Researcher: The target is acylphosphatase from Micrococcales: MVRVHVVVHGMVQGVGFRFSARVEAQRHGVTGWVRNRSDGAVEAELEGEPAAIDRMLAWFDEGPPGASVSSMTSSDLEPTGEPGFRVLS

The starting antibody Fv, numbered sequentially along each chain, is: VH: QVQLVQSGAEVKKPGASVKVSCKASGYTYTPSTLHWVRQAPGQGLEWIGYIIPMDGYAYYNQKFKNRVTMTRDTSTSTAYMELSRLRSEDTAVYYCARRIFLIEEENYQLSIWGQGTTLTVSS VL: DIQMTQSPSSLSASVGDRVTITCKASQSSSGGVEYFVNWYQQKPGKAPKLLIYATSNLESGVPSRFSGSGSGTDFTLTISPVQAEDFATYYCQQKYKGLYTFGAGTKLELK

Modelled complex:
Amino acid sequence: MVRVHVVVHGMVQGVGFRFSARVEAQRHGVTGWVRNRSDGAVEAELEGEPAAIDRMLAWFDEGPPGASVSSMTSSDLEPTGEPGFRVLS
Amino acid sequence: QVQLVQSGAEVKKPGASVKVSCKASGYTYTPSTLHWVRQAPGQGLEWIGYIIPMDGYAYYNQKFKNRVTMTRDTSTSTAYMELSRLRSEDTAVYYCARRIFLIEEENYQLSIWGQGTTLTVSS
Amino acid sequence: DIQMTQSPSSLSASVGDRVTITCKASQSSSGGVEYFVNWYQQKPGKAPKLLIYATSNLESGVPSRFSGSGSGTDFTLTISPVQAEDFATYYCQQKYKGLYTFGAGTKLELK
């Protein structure tokens, strides 16, 4: 199990990013959460198998149609084992 | 230290296909994508696409999408790029290169490169 | 196609000189969105080598005589002082809307 923290900047809010991220997380068996930040970024924590995390990071680079990701940063975290994928405020 | 070692030079006729390999060695798992980039003689660098080695998902530059297939074999840590319906314009050096996630301030850089594979397409 | 314009296309310099290479993205930024570039060095017959990532971060093992700066659509690579081993071709690179795009290159030659 791998857990990562990811932040994307760009035209990433108001484009269905968080909803689409939940759909992708469910598709790949990834747990964690996603939220909008007050600075305009989208922030997430993702936990899953290595292949699923690699796929999710590549997806976050693109986002849903209408998004324009200009940067993505990521770092590793200790896995928590918490179930589910939550969309936070 | 991770190294990328590519297959040897190829000579092909127009209309043929080529499959270039890229083997990773010294590898410890980290989230990454493996990219293919080519360089025609005397020209600059042209991005072809990437594959996620752990997942097998490939994403192609639209310029190549109908002629390129990227695959991998996880048991040998080897990625492959196959280019079909070759033309003389496909004569180039083909590089594999890794983008590694989980680097502080990472921003789409290709940090590790293979030595290149020369492809010559001539009639 | 998104194009990154490098200038000059070539230049001559002596060891000890200060050189500046520029890279301009053809796509304007959108609504305060910040974009970054990466810089690579390539010597004849060799693979490109990463020098600078995210505009200004030096890759491990790269000498401090290399530096990068810029914002918006305008970015620079500076080499000061130029050393004998720095004669090579330099490429900028950006990712924009899923496409990894390289500049056409700037060849630095010994004067």

Modeller: All structures and effects on binding here are computed predictions, not measurements.

Researcher: True or false: heavy-chain E106→D with light-chain G98→K binds less tightly than the starting design.

Modeller: False; predicted binding is tighter, and both carry forward. In CDR-H3, E106 only grazes the target, whereas the shorter D106 lies against target M72 and hydrogen-bonds to it, backbone to backbone. In CDR-L3, lysine adds a salt bridge to target E62 that glycine cannot make. Either could explain the gain.

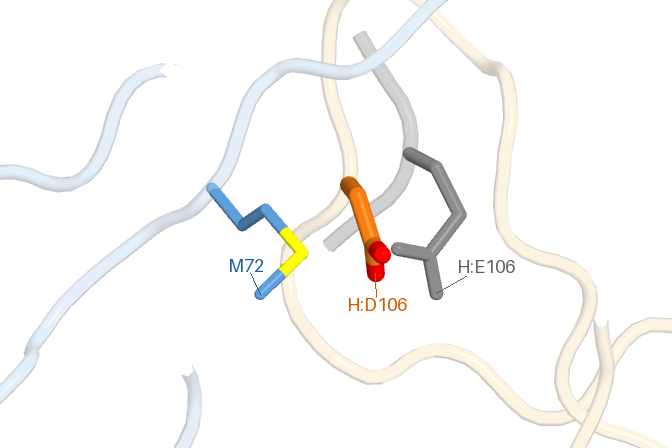
Heavy-chain E106→D beside target M72, with the old side chain gray, the new one orange and target residues blue. Only one of the repeated predictions is pictured each time, with dashes for its possible hydrogen bonds; the text follows the consensus of the predictions, so the two can differ.

Researcher: If the best design so far acquires heavy-chain D106→E and light-chain Y35→R, which way does binding move?

Modeller: Sharply downward, the prediction says. Restoring glutamate loses the backbone bond to target M72, while arginine in CDR-L1 gives up tyrosine's contact with target S70.

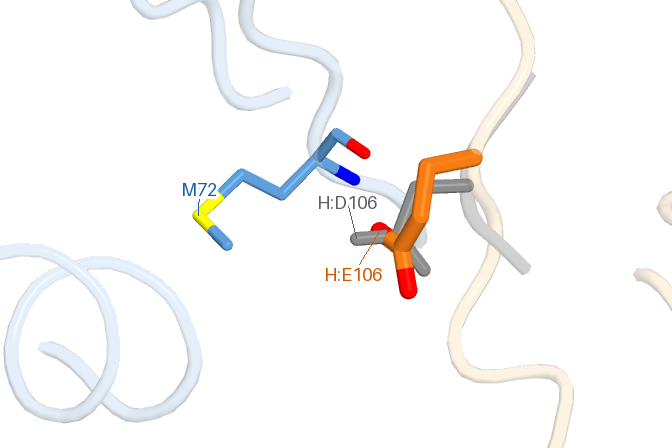
Heavy-chain D106→E beside target M72.

Researcher: Do light-chain Y35→H and K95→H hold the target more firmly than the best design so far?

Modeller: No, far less firmly, by prediction. Beforehand, Y35 rests against target S70, and K95 in CDR-L3 hydrogen-bonds to target D61's backbone. Histidines may lack the reach, but the variant cannot be placed reliably.

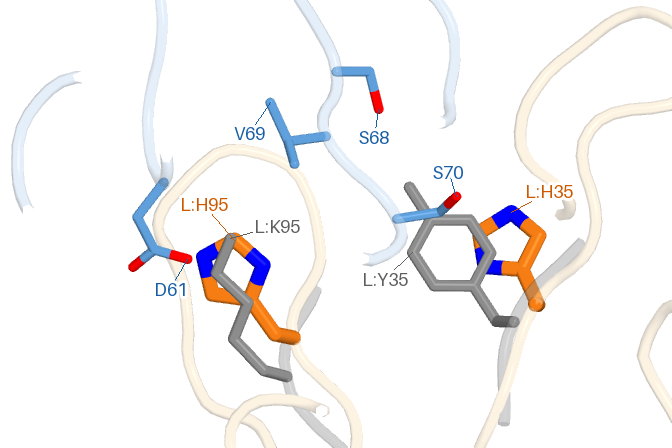
Light-chain K95→H and Y35→H near target D61 and S70.

Researcher: True or false: heavy-chain F101→A with Y108→N weakens the best design so far.

Modeller: True; predicted binding falls steeply, leaving no dependable structure. In CDR-H3, F101 covers target L57, A58 and M72, and Y108 meets target D61, S70 and S71. Removing both rings plausibly leaves too little surface buried.

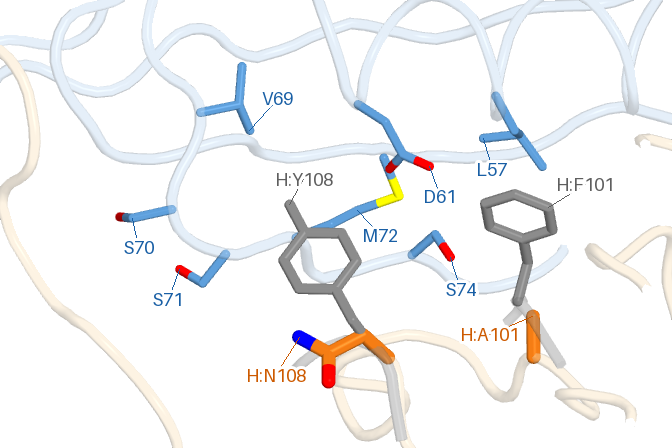
Heavy-chain F101→A and Y108→N, overlaid on the earlier pose, near target L57, D61 and M72.

Researcher: Suppose the best design so far takes heavy-chain E104→K and light-chain F36→Y. Where does binding go?

Modeller: Strongly upward in the prediction, and both are kept. The contacts hardly explain it: CDR-H3 position 104 retains its backbone hydrogen bond to target T73, and CDR-L1 position 36 goes from no lasting contact to brushing target S70 and S71. Lysine might ease repulsion within an acidic loop.

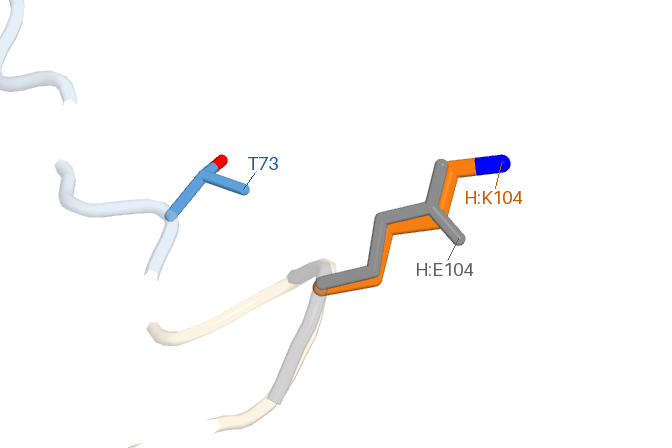
Heavy-chain E104→K beside target T73.

Researcher: I'm curious whether heavy-chain Y29→H and Y57→W give a firmer hold than the best design so far.

Modeller: No, the predicted hold is about as firm, so neither is kept. Histidine in CDR-H1 loses tyrosine's packing and hydrogen bonds with target P50 and D54. In CDR-H2, either ring at 57 lies against target R55. Heavy-chain M54 now reaches target P50, perhaps compensating.

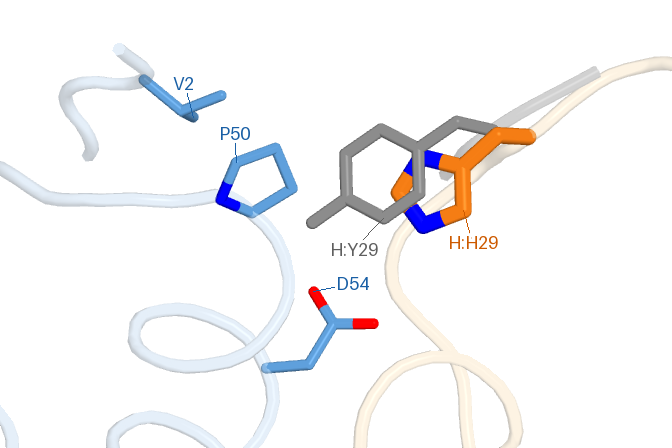
Heavy-chain Y29→H near target V2, P50 and D54.

Researcher: True or false: heavy-chain N107→V with Y108→G binds less tightly than the best design so far.

Modeller: False; modelled binding tightens, and both carry forward. In CDR-H3, asparagine only skims target S70, whereas valine settles against target S71. Glycine gives up tyrosine's contacts with target D61, S70 and S71, but light-chain K95 gains a salt bridge to target D61. Removing the ring may make room for that pairing. Light-chain Y36 also takes over from Y35 against target S70.

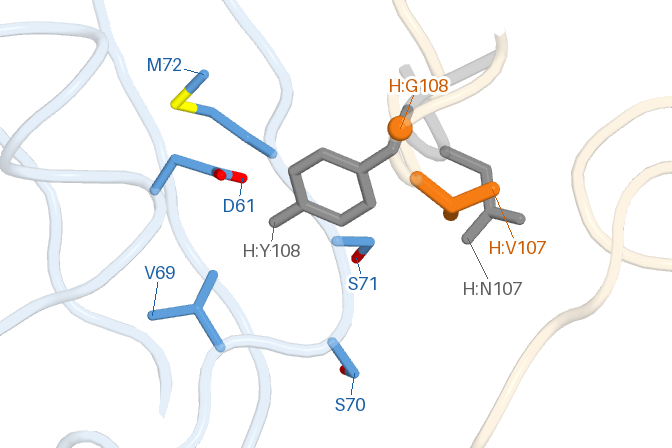
Heavy-chain N107→V and Y108→G near target D61, S70 and S71.

Researcher: Which way would heavy-chain P31→R and E105→I move binding from the best design so far?

Modeller: Probably nowhere; the prediction stays flat, and neither is kept. In CDR-H1, arginine trades proline's contact with target L57 for salt bridges to target D54 and D76. CDR-H3 position 105 goes from grazing target M72 to resting on target S71. Heavy-chain Y29 loses its hydrogen bonds, which may cancel the gains.

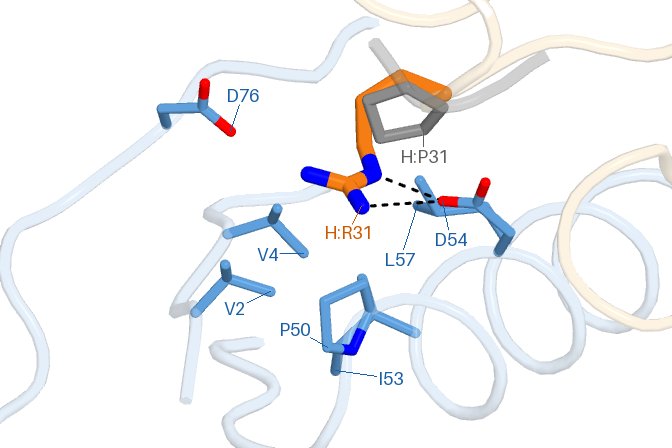
Heavy-chain P31→R near target D54, L57 and D76.

Researcher: Do light-chain K95→E and Y96→L strengthen the best design so far?

Modeller: No, expected binding is far weaker, and the arrangement is uncertain. K95 forms a salt bridge with target D61 and bonds to the backbones of target D61 and V69, while Y96 merely brushes target S68. Glutamate would put negative charge beside an aspartate, a likely penalty.

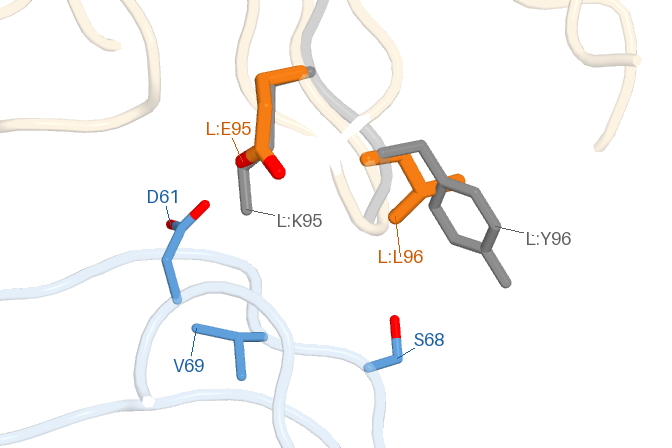
Light-chain K95→E and Y96→L, overlaid on the earlier pose, near target D61, S68 and V69.

Researcher: True or false: heavy-chain R99→I with light-chain K95→R weakens the best design so far.

Modeller: True, by a wide predicted margin, with no trustworthy placement. Both original residues form salt bridges with target D61. Isoleucine removes the CDR-H3 charge, and arginine's broader tip may not fit where lysine does. This round cannot separate those effects.

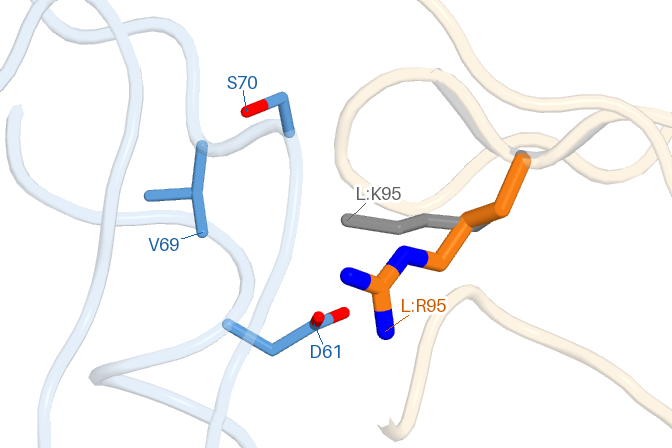
Light-chain K95→R, overlaid on the earlier pose, near target D61, V69 and S70.

Researcher: If the best design so far acquires heavy-chain I103→F and V107→Y, where does binding head?

Modeller: Far downward, as modelled. Position 103 loses its backbone pairing with target S74, and neighbouring heavy-chain L102 lets go of target V4. Tyrosine still meets target S71, as valine does. The two bulky rings may distort CDR-H3 along this strand.

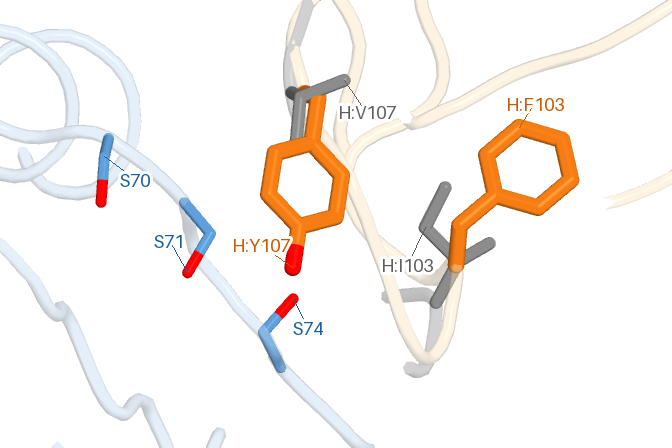
Heavy-chain I103→F and V107→Y near target S70, S71 and S74.

Researcher: Do light-chain V33→H and K95→N give a firmer hold than the best design so far?

Modeller: No, predicted binding is similar, and neither is kept. CDR-L1 position 33 moves from target G10 and M11 to target S68. Asparagine loses lysine's salt bridge but still hydrogen-bonds to target D61, suggesting that a neutral donor can serve here.

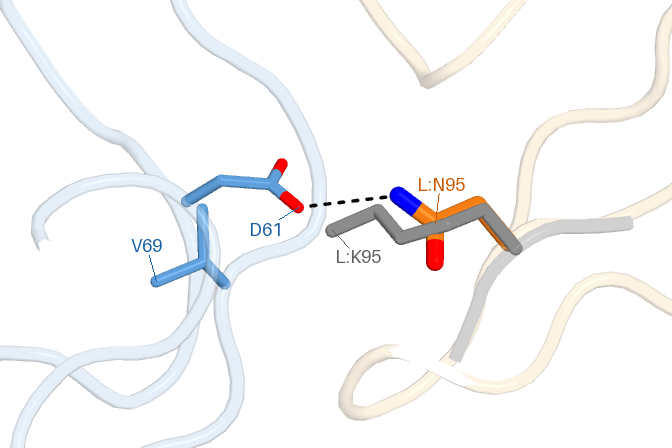
Light-chain K95→N near target D61 and V69.

Researcher: True or false: heavy-chain L102→T with light-chain S29→V binds less tightly than the best design so far.

Modeller: True; predicted binding drops. L102 in CDR-H3 nestles against target V4, S74 and S75, while the smaller, more polar threonine only skims target S74 and D76. CDR-L1 position 29 has no stable contact either way, so losing leucine is the likelier cause.

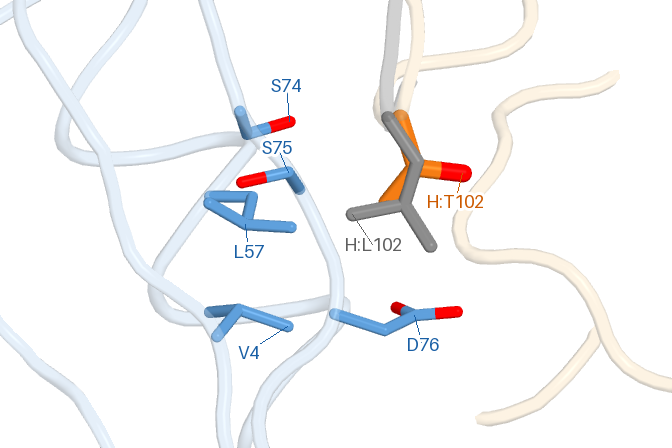
Heavy-chain L102→T near target V4, S74 and S75.

Researcher: Suppose the best design so far takes heavy-chain D55→Y and D106→M. Which way does binding move?

Modeller: Steeply downward in the prediction, and the antibody shifts position. D55 in CDR-H2 forms a salt bridge with target R55; uncharged tyrosine instead meets target E24 and R27. Methionine preserves the backbone bond to target M72, so the lost charge pair may matter more.

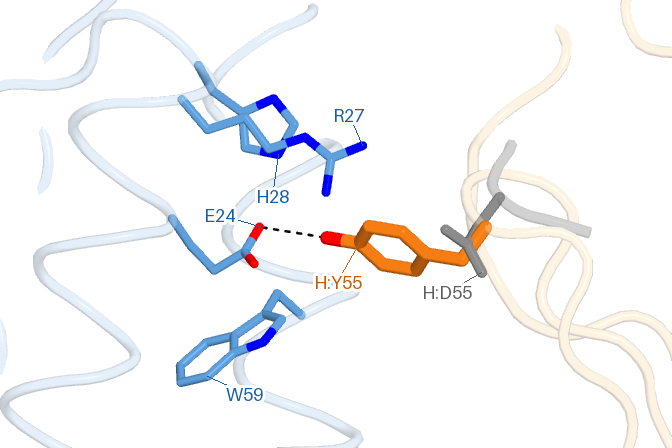
Heavy-chain D55→Y near target E24 and R27, with the old binder overlaid on the new pose.

Researcher: I'm curious whether heavy-chain I103→E and E105→V tighten the best design so far.

Modeller: No, computed binding is about equal, and neither is kept. Glutamate retains the backbone pairing with target S74, though it sits near the like-charged target D76. Position 105 remains marginal. Heavy-chain L102 loses contact with target V4 and its bond to target S74, but heavy-chain F101 gains a bond to that serine, possibly compensating.

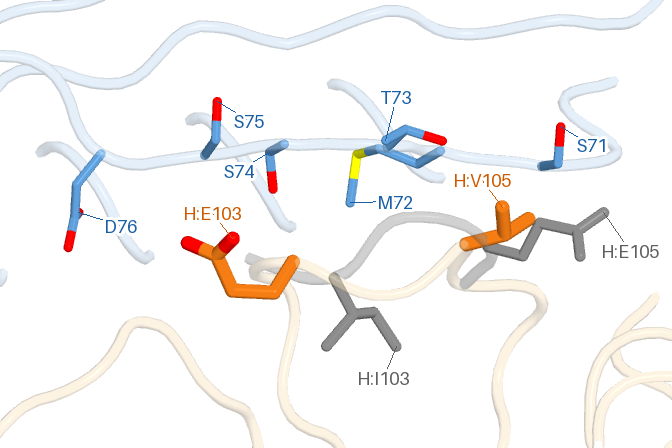
Heavy-chain I103→E and E105→V along target S71 to D76.

Researcher: True or false: heavy-chain I52→W with V107→L weakens the best design so far.

Modeller: True; predicted binding is much weaker. I52 in CDR-H2 fits against target helix residues D54, R55 and A58. Tryptophan exchanges target R55 for L57, which heavy-chain F101 stops touching, suggesting crowding. Leucine keeps valine's contact with target S71.

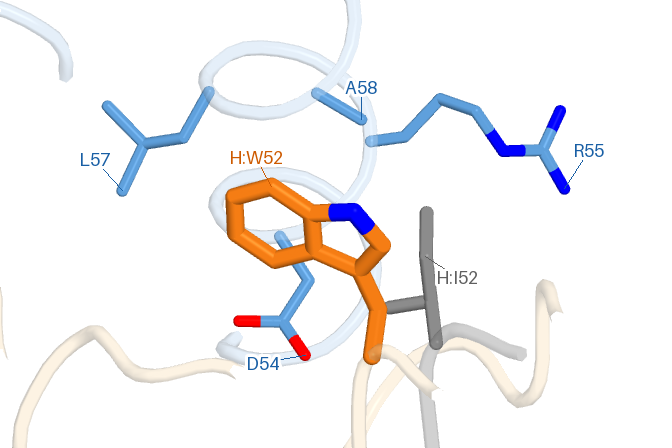
Heavy-chain I52→W near target D54, R55, L57 and A58.

Researcher: Where would heavy-chain I103→N and D106→F take binding from the best design so far?

Modeller: Far downward, by prediction, although both keep their backbone bonds, to target S74 and M72 respectively. Phenylalanine adds contact with target D61, while heavy-chain Y29 loses its hydrogen bonds. The ring may disturb the charged site around that aspartate, but the contacts give no clear cause.

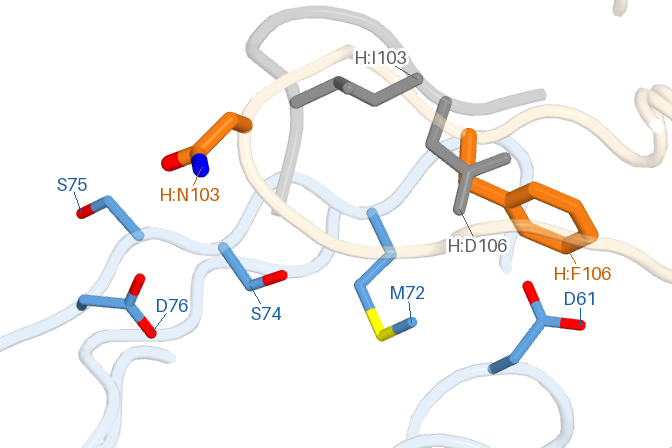
Heavy-chain I103→N and D106→F near target D61, M72 and S74.

Researcher: Do heavy-chain R99→L and L102→Q hold the target more firmly than the best design so far?

Modeller: No, far less firmly in the prediction, with no reliable arrangement. Leucine cannot replace arginine's salt bridge to target D61, and polar glutamine probably suits target V4 less well than L102 does.

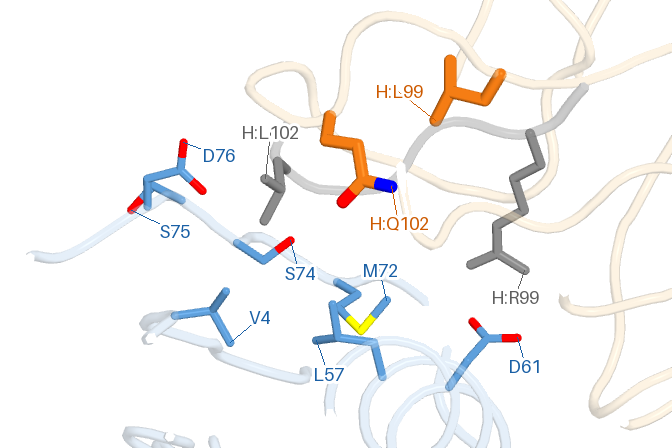
Heavy-chain R99→L and L102→Q, overlaid on the earlier pose, near target V4, D61 and S74.

Researcher: Which design ranks highest overall?

Modeller: The one with heavy-chain E104→K, E106→D, N107→V and Y108→G, plus light-chain F36→Y and G98→K. It has a confidently modelled interface and far better predicted binding than the start: VH: QVQLVQSGAEVKKPGASVKVSCKASGYTYTPSTLHWVRQAPGQGLEWIGYIIPMDGYAYYNQKFKNRVTMTRDTSTSTAYMELSRLRSEDTAVYYCARRIFLIKEDVGQLSIWGQGTTLTVSS VL: DIQMTQSPSSLSASVGDRVTITCKASQSSSGGVEYYVNWYQQKPGKAPKLLIYATSNLESGVPSRFSGSGSGTDFTLTISPVQAEDFATYYCQQKYKKLYTFGAGTKLELK

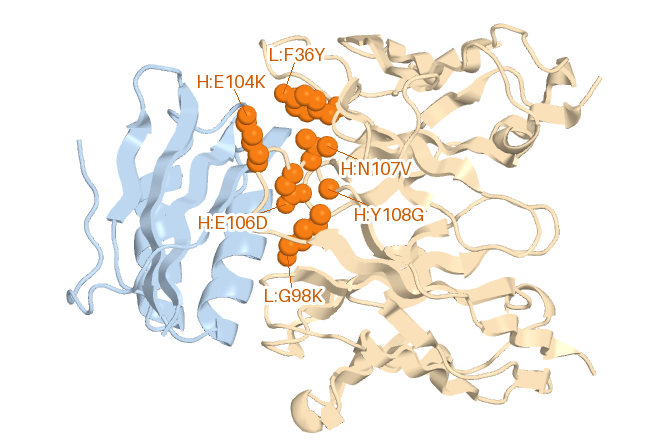
The whole final complex, target pale blue and binder pale orange, with side chains that differ from the start as orange spheres.

Researcher: What does this target want from a binder?

Modeller: Substitutions come in pairs, so individual preferences are inferred. Along the target helix, the predictions favor complementary charges: heavy-chain D55 for target R55, heavy-chain R99 and light-chain K95 for target D61, and light-chain K98 for target E62. Asparagine also appears tolerable at light-chain 95. Heavy-chain I52 and F101 supply hydrophobic contact with that helix.

Along target S71 to S74, they favor backbone hydrogen bonds from heavy-chain 102, 103, 104 and 106, with leucine at 102, a short aspartate at 106, and compact valine and glycine at 107 and 108. Heavy-chain K104 and light-chain Y36 are favored together.

They disfavor variants that remove the charge at heavy-chain 55 or 99, put an acid at light-chain 95, strip the ring from heavy-chain 101, make heavy-chain 102 polar, or add bulk at heavy-chain 52, 106 or 107.